Side-chain replacements in a minibinder against a DUF35 domain-containing protein

The target was a DUF35 domain-containing protein.

Target sequence: MAGDEKMIASWPLPTTNDHDAPFWQGARRGVVVMEACGSCGKLRFPPRPMCPSCHSRQQQWRELSGRGRIWSFIVPHPPLFPVFNPLAPYNVIVVELEEEPAIRLVGNLVSEPAGPINGVSAETIRIGEPVQAVFVPVTDDVTLIRWIRRR

Starting binder sequence: YKHLFPEKSTFIINFRKEPKEEVMEFFLRLFIRNMEFYLKKKGKKLSKKDKEEMRKEFEEEFEKVDDDGEEVTLPFPGPGPLIPYFPQYV

A model of the two together, with the target as the first chain:
């Protein structure tokens, strides 16, 4: 639907900053980009100035596959924030990343890349399902990551 | 924190085979961050006592779930604080 992007722009959107700009720039390119330690290579999210494992302040940014599995999900029911009430019931899934399952991203399972967040019937969602990231540009700075089933 | 949200909403959380505490801690943190984000836009904030109240309610509801931990239904003061697309970071 051509109007979905304008409606989503009225949602309470995340604030971007210098520390997470590469993540959002990657999403705008259609890529999941994740911070890794420049010394030990450990992936982390959210971005942090120091590696929690080896304490290095060296950083790098890695392009990931966008593949993951549903770790958990929520079905919210009204009353919710006003912009979400007419969309309920919808899903909120938590996806563990293939490259590092300890990293979990929150999003929505959709049936097609630009589909609505209530387009998948919640009773069909199964924990462990393989999913692929898809990307929804909303503003110049914010592209949201959504998920579509694989296989 | 209930005085900030006079109505109740319902969240059905589905999880599997994870330790119940890890799931609870993940979602508690998520809800707190979402509520803080929402309240900040309204010029309000979540006190330390508010967060402790939220923790106690999450603990109570998760205690009702059996060892298999397949599903918890979480009645939550509304409007529900869950914004469905963050990983959030400031």
């Amino acid at each position: 639907m051509a109007g979905d992007e304008k409606m989503i722009a009225s949602w309470p959107l995340p604030t971007t900053n210098d520390h997470d700009a590469p993540f959002w720039q990657g999403a705008r390119r259609g890529v999941v980009v994740m911070e890794a330690c420049g010394s030990c290579g450990k992936l982390r999210f959210p971005p942090r100035p120091m590696c929690p494992s080896c304490h290095s302040r060296q950083q790098q940014w890695r392009e990931l596959s966008g593949r993951g599995r549903i770790w958990s999900f929520i079905v919210p029911h009204p009353p919710l924030f006003p912009v979400f009430n007419p969309l309920a019931p919808y899903n909120v899934i938590v996806v563990e990343l293939e490259e590092e399952p300890a990293i979990r991203l929150v999003g929505n399972l959709v049936s097609e890349p630009a589909g609505p967040i209530n387009g998948v019937s919640a009773e069909t969602i199964r924990i462990g399902e393989p999913v692929q990231a898809v990307f929804v540009p909303v503003t110049d700075d914010v592209t949201l990551i959504r998920w579509i089933r694989r296989r | 924190y209930k005085h900030l949200f006079p109505e109740k909403s319902t969240f059905i959380i589905n999880f599997r085979k994870e330790p119940k505490e890890e799931v609870m801690e993940f979602f508690l943190r998520l809800f707190i961050r979402n509520m803080e984000f929402y309240l900040k836009k309204k010029g309000k904030k979540l006190s330390k006592k508010d967060k402790e109240e939220m923790r106690k309610e999450f603990e109570e509801e998760f205690e009702k779930v059996d060892d298999d931990g397949e599903e918890v239904t979480l009645p939550f003061p509304g409007p529900g604080p869950l914004i469905p697309y963050f990983p959030q970071y400031v």

Nothing here was measured experimentally; the structures and binding effects are all computational predictions.

The first variant combined E7K, L82F, Y85S and F86Y. Binder E7 lay against target P79, L82 against target I74 and V92, and F86 against target P14. Binder Y85 covered target W11 through P14 and L144, and hydrogen-bonded to the target P12 backbone. Predicted binding was about the same, so the starting design remained the parent sequence. K7, F82 and S85 only grazed the target, while Y86 added target W24 and the binder's first helix gained contacts. These gains may have offset the loss of the Y85 ring.

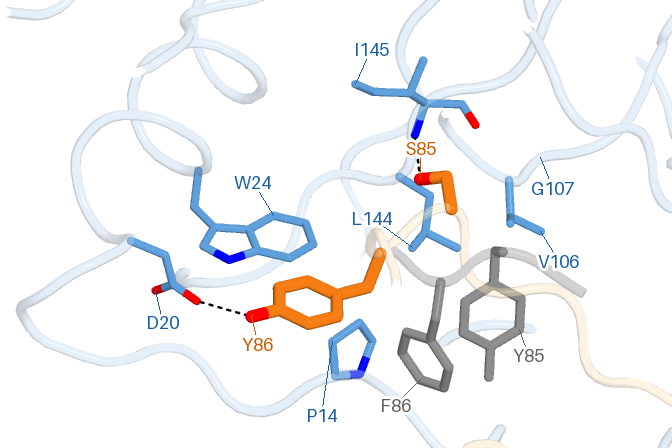
Y85S and F86Y near target P14, W24 and L144, with old side chains gray, new ones orange and target residues blue. These views use one predicted model apiece and draw its polar contacts as dashes; the text goes by what most predictions agree on, which may be fewer bonds.

Next came F11Y, N14K, E63K and P79Y. On the binder's first strand, F11 touched target I74, P76 and L80, and N14 made backbone hydrogen bonds to target S72 and F73. Binder E63 had no lasting contact, and binder P79 brushed target P79 through F81. The set was computed to be neutral and was not kept. Y11 and K14 preserved the old contacts, while K63 and Y79 made no steady ones.

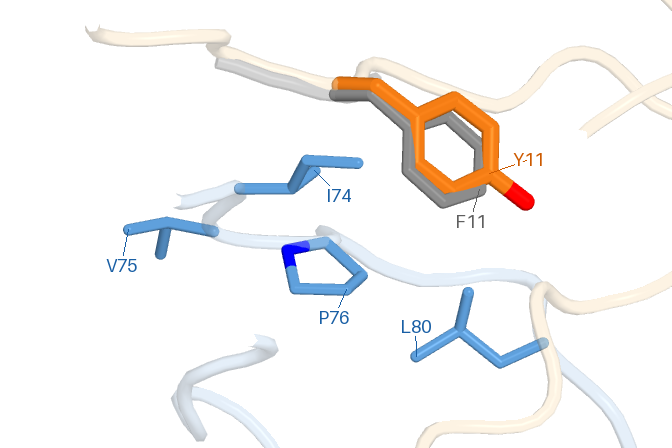
F11Y beside target I74, P76 and L80.

Y38E, Y85V, F86N and P87W replaced binder residues that rested on target F81, the W11 to P14 stretch, P14 and F45, respectively. This variant was predicted to diminish binding and was dropped. W87 reached target F23, F45 and L105, but V85 and N86 made little contact, and the binder shifted, losing some strand packing. Removing two neighboring aromatic rings may have unseated the loop.

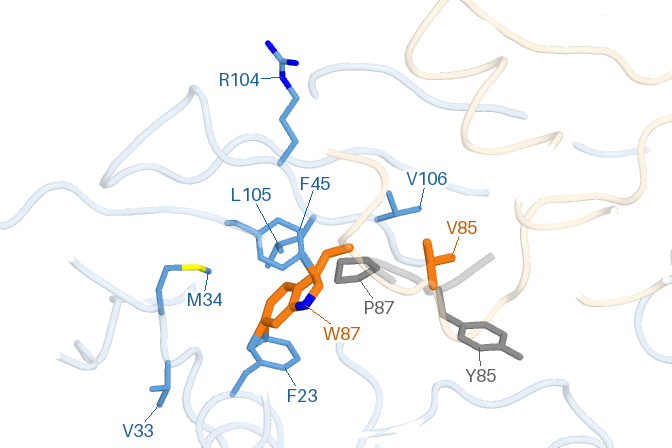
Y85V and P87W with target F23, F45, L105 and V106.

F11Y was then made alone, at the strand position facing target I74, P76 and L80. It was predicted to boost binding, and this variant became the parent sequence. Tyrosine kept the same partners, while binder E22 gained packing with target W71 and binder F26 with target V106. No new hydrogen bond explained the gain, though the helix may have settled more snugly. The earlier accompanying replacements may have masked this benefit.

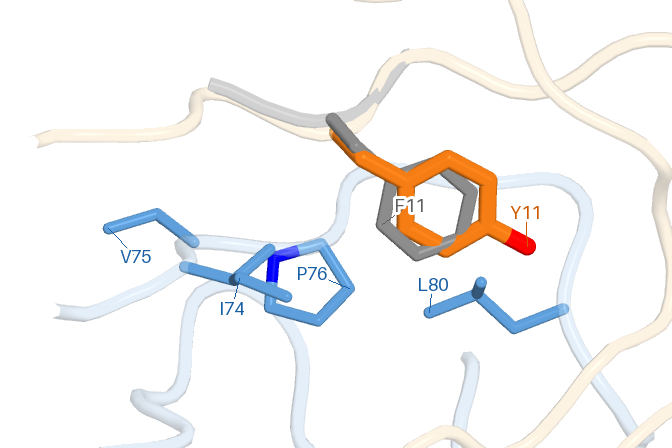
F11Y with target I74, V75, P76 and L80.

Another variant carried N14K, P19D, P79H and I83P. Binder N14 paired with target S72 and F73, binder I83 touched target P12, and neither of the replaced prolines had a steady partner. The combination was computed to be favorable, so all four joined F11Y in the parent sequence. D19 lay against target W71 and hydrogen-bonded to it, H79 met target F81, and binder Q88 picked up target F45. K14 kept the backbone bonds, and P83 only skimmed target F84. The new contacts with aromatic residues plausibly helped, but no replacement was isolated.

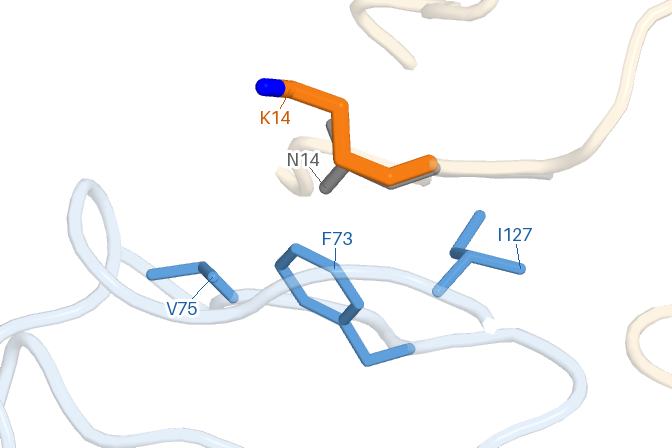
N14K near target F73, V75 and I127.

R29Q changed a binder helix residue with no stable target contact. It was predicted to be harmless but was not adopted. Glutamine also stayed off the interface, which probably explains why losing the charge mattered little.

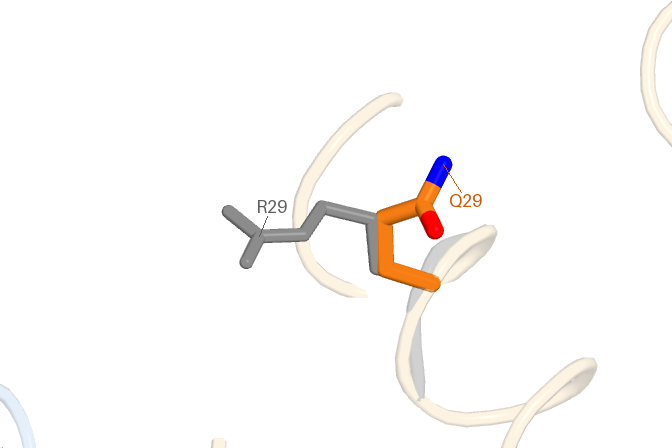
R29Q, with no target residue close enough to be drawn.

S9Y replaced a strand serine that hydrogen-bonded to the backbone of target P79. Predicted binding was weaker, and serine stayed. Y9 leaned on target P79 and L80, but the hydrogen bond disappeared, binder E7 left target P79, and binder Y11 left target L80. The bulky ring seems to have displaced its neighbors' contacts.

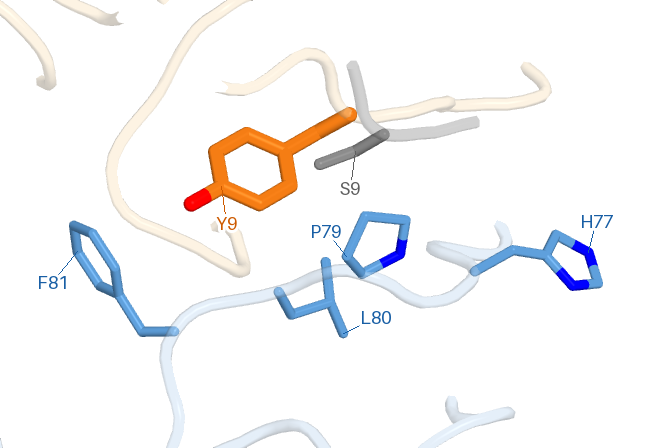
S9Y beside target H77, P79, L80 and F81.

T10I altered the adjacent binder residue, whose backbone paired with that of target H77. The prediction was essentially unchanged, and the parent sequence stood. Isoleucine kept the hydrogen bond, as expected for a main-chain interaction and an exchange between two beta-branched residues suited to strands.

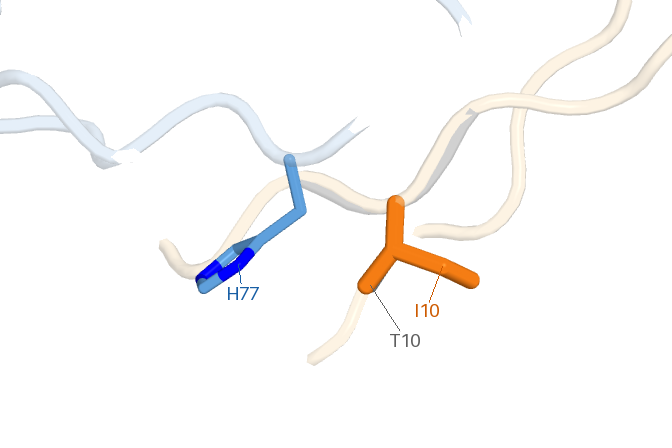
T10I next to target H77.

E22D shortened a helix glutamate that touched target W71 and formed a salt bridge with target R104. It was computed to be neutral and was not retained. D22 still touched target W71 but lost the salt bridge, suggesting that this ion pair contributed little.

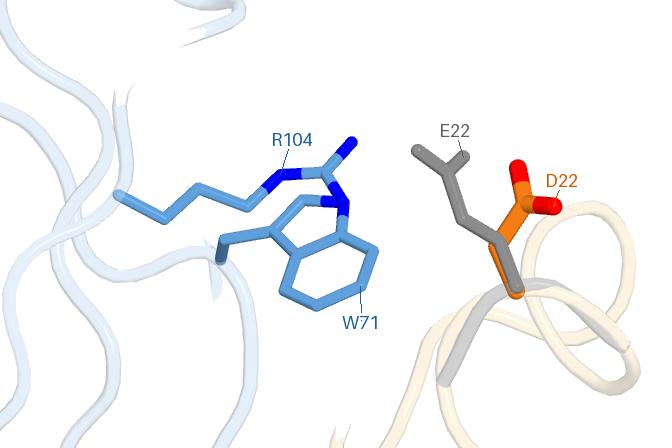
E22D with target W71 and R104.

K41Y was tried where the binder's lysine just brushed target P12. Predicted binding held level, so lysine remained. The tyrosine found no steady partner, and its extra surface apparently went unused.

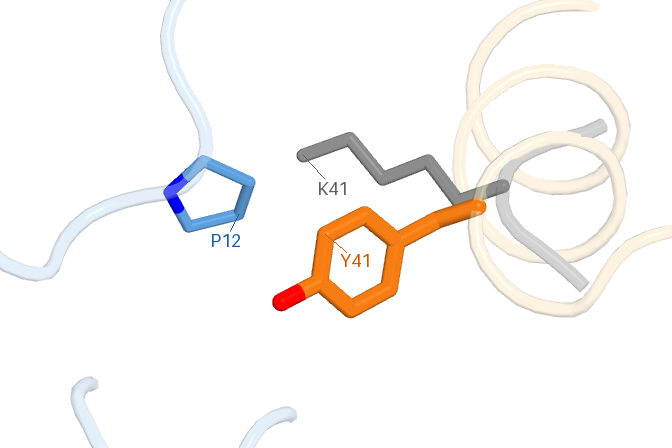
K41Y near target P12.

K14I revisited the strand residue that bonded through its backbone to target S72 and F73 and rested on the latter. The replacement was predicted to be harmless, without enough benefit to be kept. I14 held those contacts and added target I127, while binder F27 and F31 lost some packing. Asparagine, lysine and isoleucine all supported the pairing, so the backbone probably mattered most here.

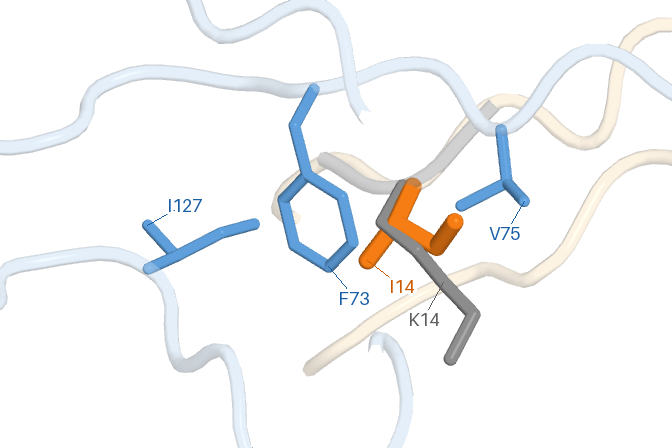
K14I among target F73, V75 and I127.

V23I, H79K, L82K and Y85F were made together. Binder V23 had touched target W71, H79 target F81, and L82 target F81 and F84, while Y85 held the target W11 to P14 stretch. This variant was computed to be unfavorable and was discarded. I23 kept its partner, but both lysines largely lost contact, and F85 moved to target I74 and V92 as the binder shifted. Placing charges beside a hydrophobic patch or removing the tyrosine hydroxyl could each have loosened the loop.

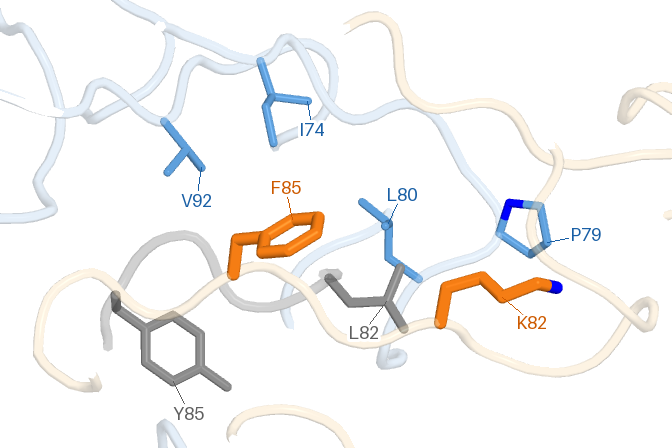
Y85F and L82K near target I74, P79, L80 and V92, with the old binder laid onto the new pose.

I12Y changed a binder residue whose backbone paired with target V75. It was predicted to be neither helpful nor harmful and was left out. Y12 kept the pairing and added packing against target H77, with contacts gained and lost elsewhere. The extra ring apparently offered no net advantage.

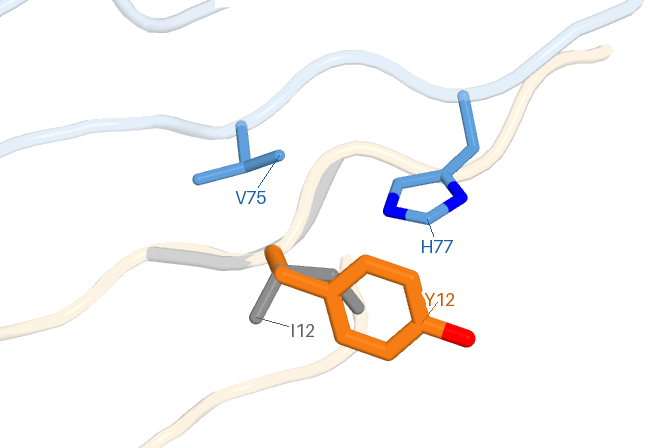
I12Y beside target V75 and H77.

A further variant combined R16E, F31Y, L82M and Y85W. Binder R16 had contacted target I127, F31 target I74, and L82 target F81 and F84, while Y85 was hydrogen-bonded to target P12. Binding was predicted to weaken, leaving the parent sequence in place. E16 kept its partner, Y31 lost contact, and M82 moved to target I74. W85 still covered target W11 through P14 but lacked the hydrogen bond and the target L144 contact. Binder D19 also lost its bond to target W71, so several losses may have added up.

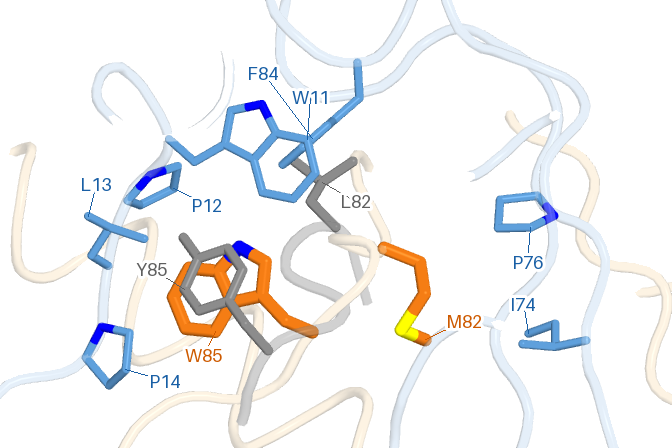
Y85W and L82M with target W11 through P14, I74 and F84.

I13T, E22R, V23W and L82D followed. Binder I13 had rested on target I74, E22 and V23 on target W71, and L82 on target F81 and F84, with E22 also pairing with target R104. The set was predicted to be strongly harmful and was rejected. T13 and W23 gained hydrogen bonds, but R22 put a positive charge near target R104, and D82 put a carboxylate against the two target phenylalanines. Binder F27 and F31 lost packing too. Charge repulsion, the cost of stripping water from aspartate, and crowding by tryptophan were all plausible causes.

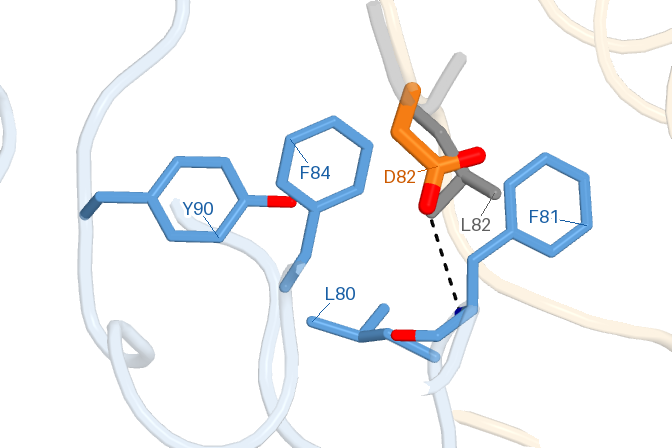
L82D with target L80, F81, F84 and Y90.

I12A, K41F, P83D and F86I were also combined. Binder I12 had paired with target V75, K41 and P83 had grazed target P12 and F84, respectively, and F86 had lain on target P14. The variant was predicted to diminish binding and was not kept. A12 preserved the backbone bond and F41 reached target P12, but D83 and I86 made only glancing contact, and binder Y11 left target L80. Alanine's lower strand preference or the missing F86 ring may have contributed.

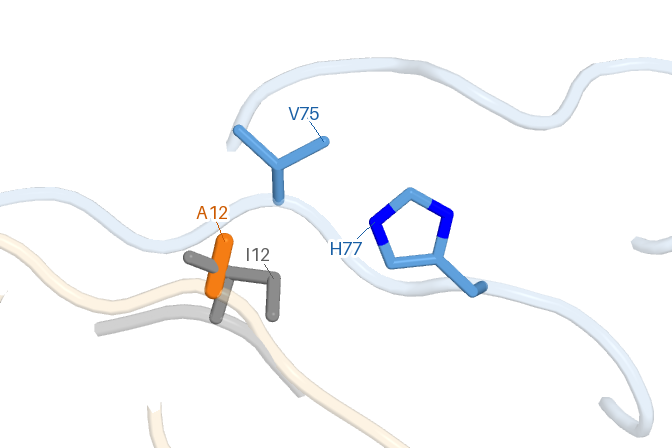
I12A near target V75 and H77.

The best design carried F11Y, N14K, P19D, P79H and I83P. Its predicted binding was far stronger than that of the start, and its interface was modelled with confidence.

Final binder sequence: YKHLFPEKSTYIIKFRKEDKEEVMEFFLRLFIRNMEFYLKKKGKKLSKKDKEEMRKEFEEEFEKVDDDGEEVTLPFPGHGPLPPYFPQYV

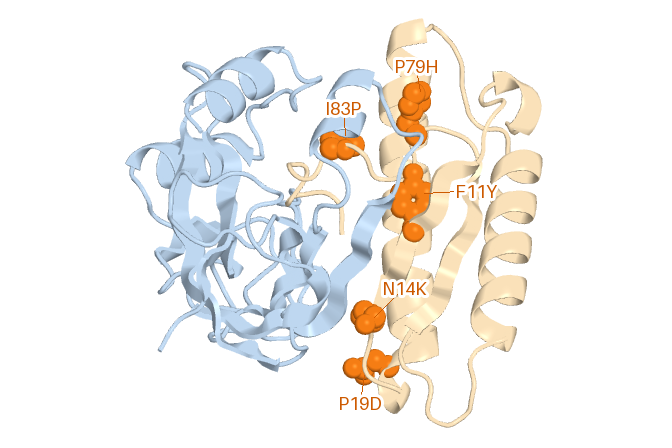
The whole final complex, with the target pale blue, the binder pale orange and side chains that differ from the start as orange spheres.

Overall, the predictions favored a binder strand that paired with target S72 through H77 using the backbone at positions 10, 12 and 14, where several side chains were tolerated. Tyrosine was preferred to phenylalanine at binder position 11, and a small hydrogen-bonding serine to tyrosine at 9. On the binder's helix, hydrophobic V23, F26, F27 and F31 covered the surface around target W71, I74 and V94, with D19 hydrogen-bonding to target W71 and either acidic residue acceptable at 22.

In the binder's loop, the favored arrangement put H79 and hydrophobic L82 on the target F81 and F84 patch, and aromatic Y85 and F86 on the target W11 to P14 stretch. Tyrosine looked safest at 85, although one variant with serine there broke even. The predictions argued against bulk at binder position 9 and, less certainly because the replacements came in groups, against a charge at 82, a positive residue facing target R104, and loss of the aromatic ring at 86.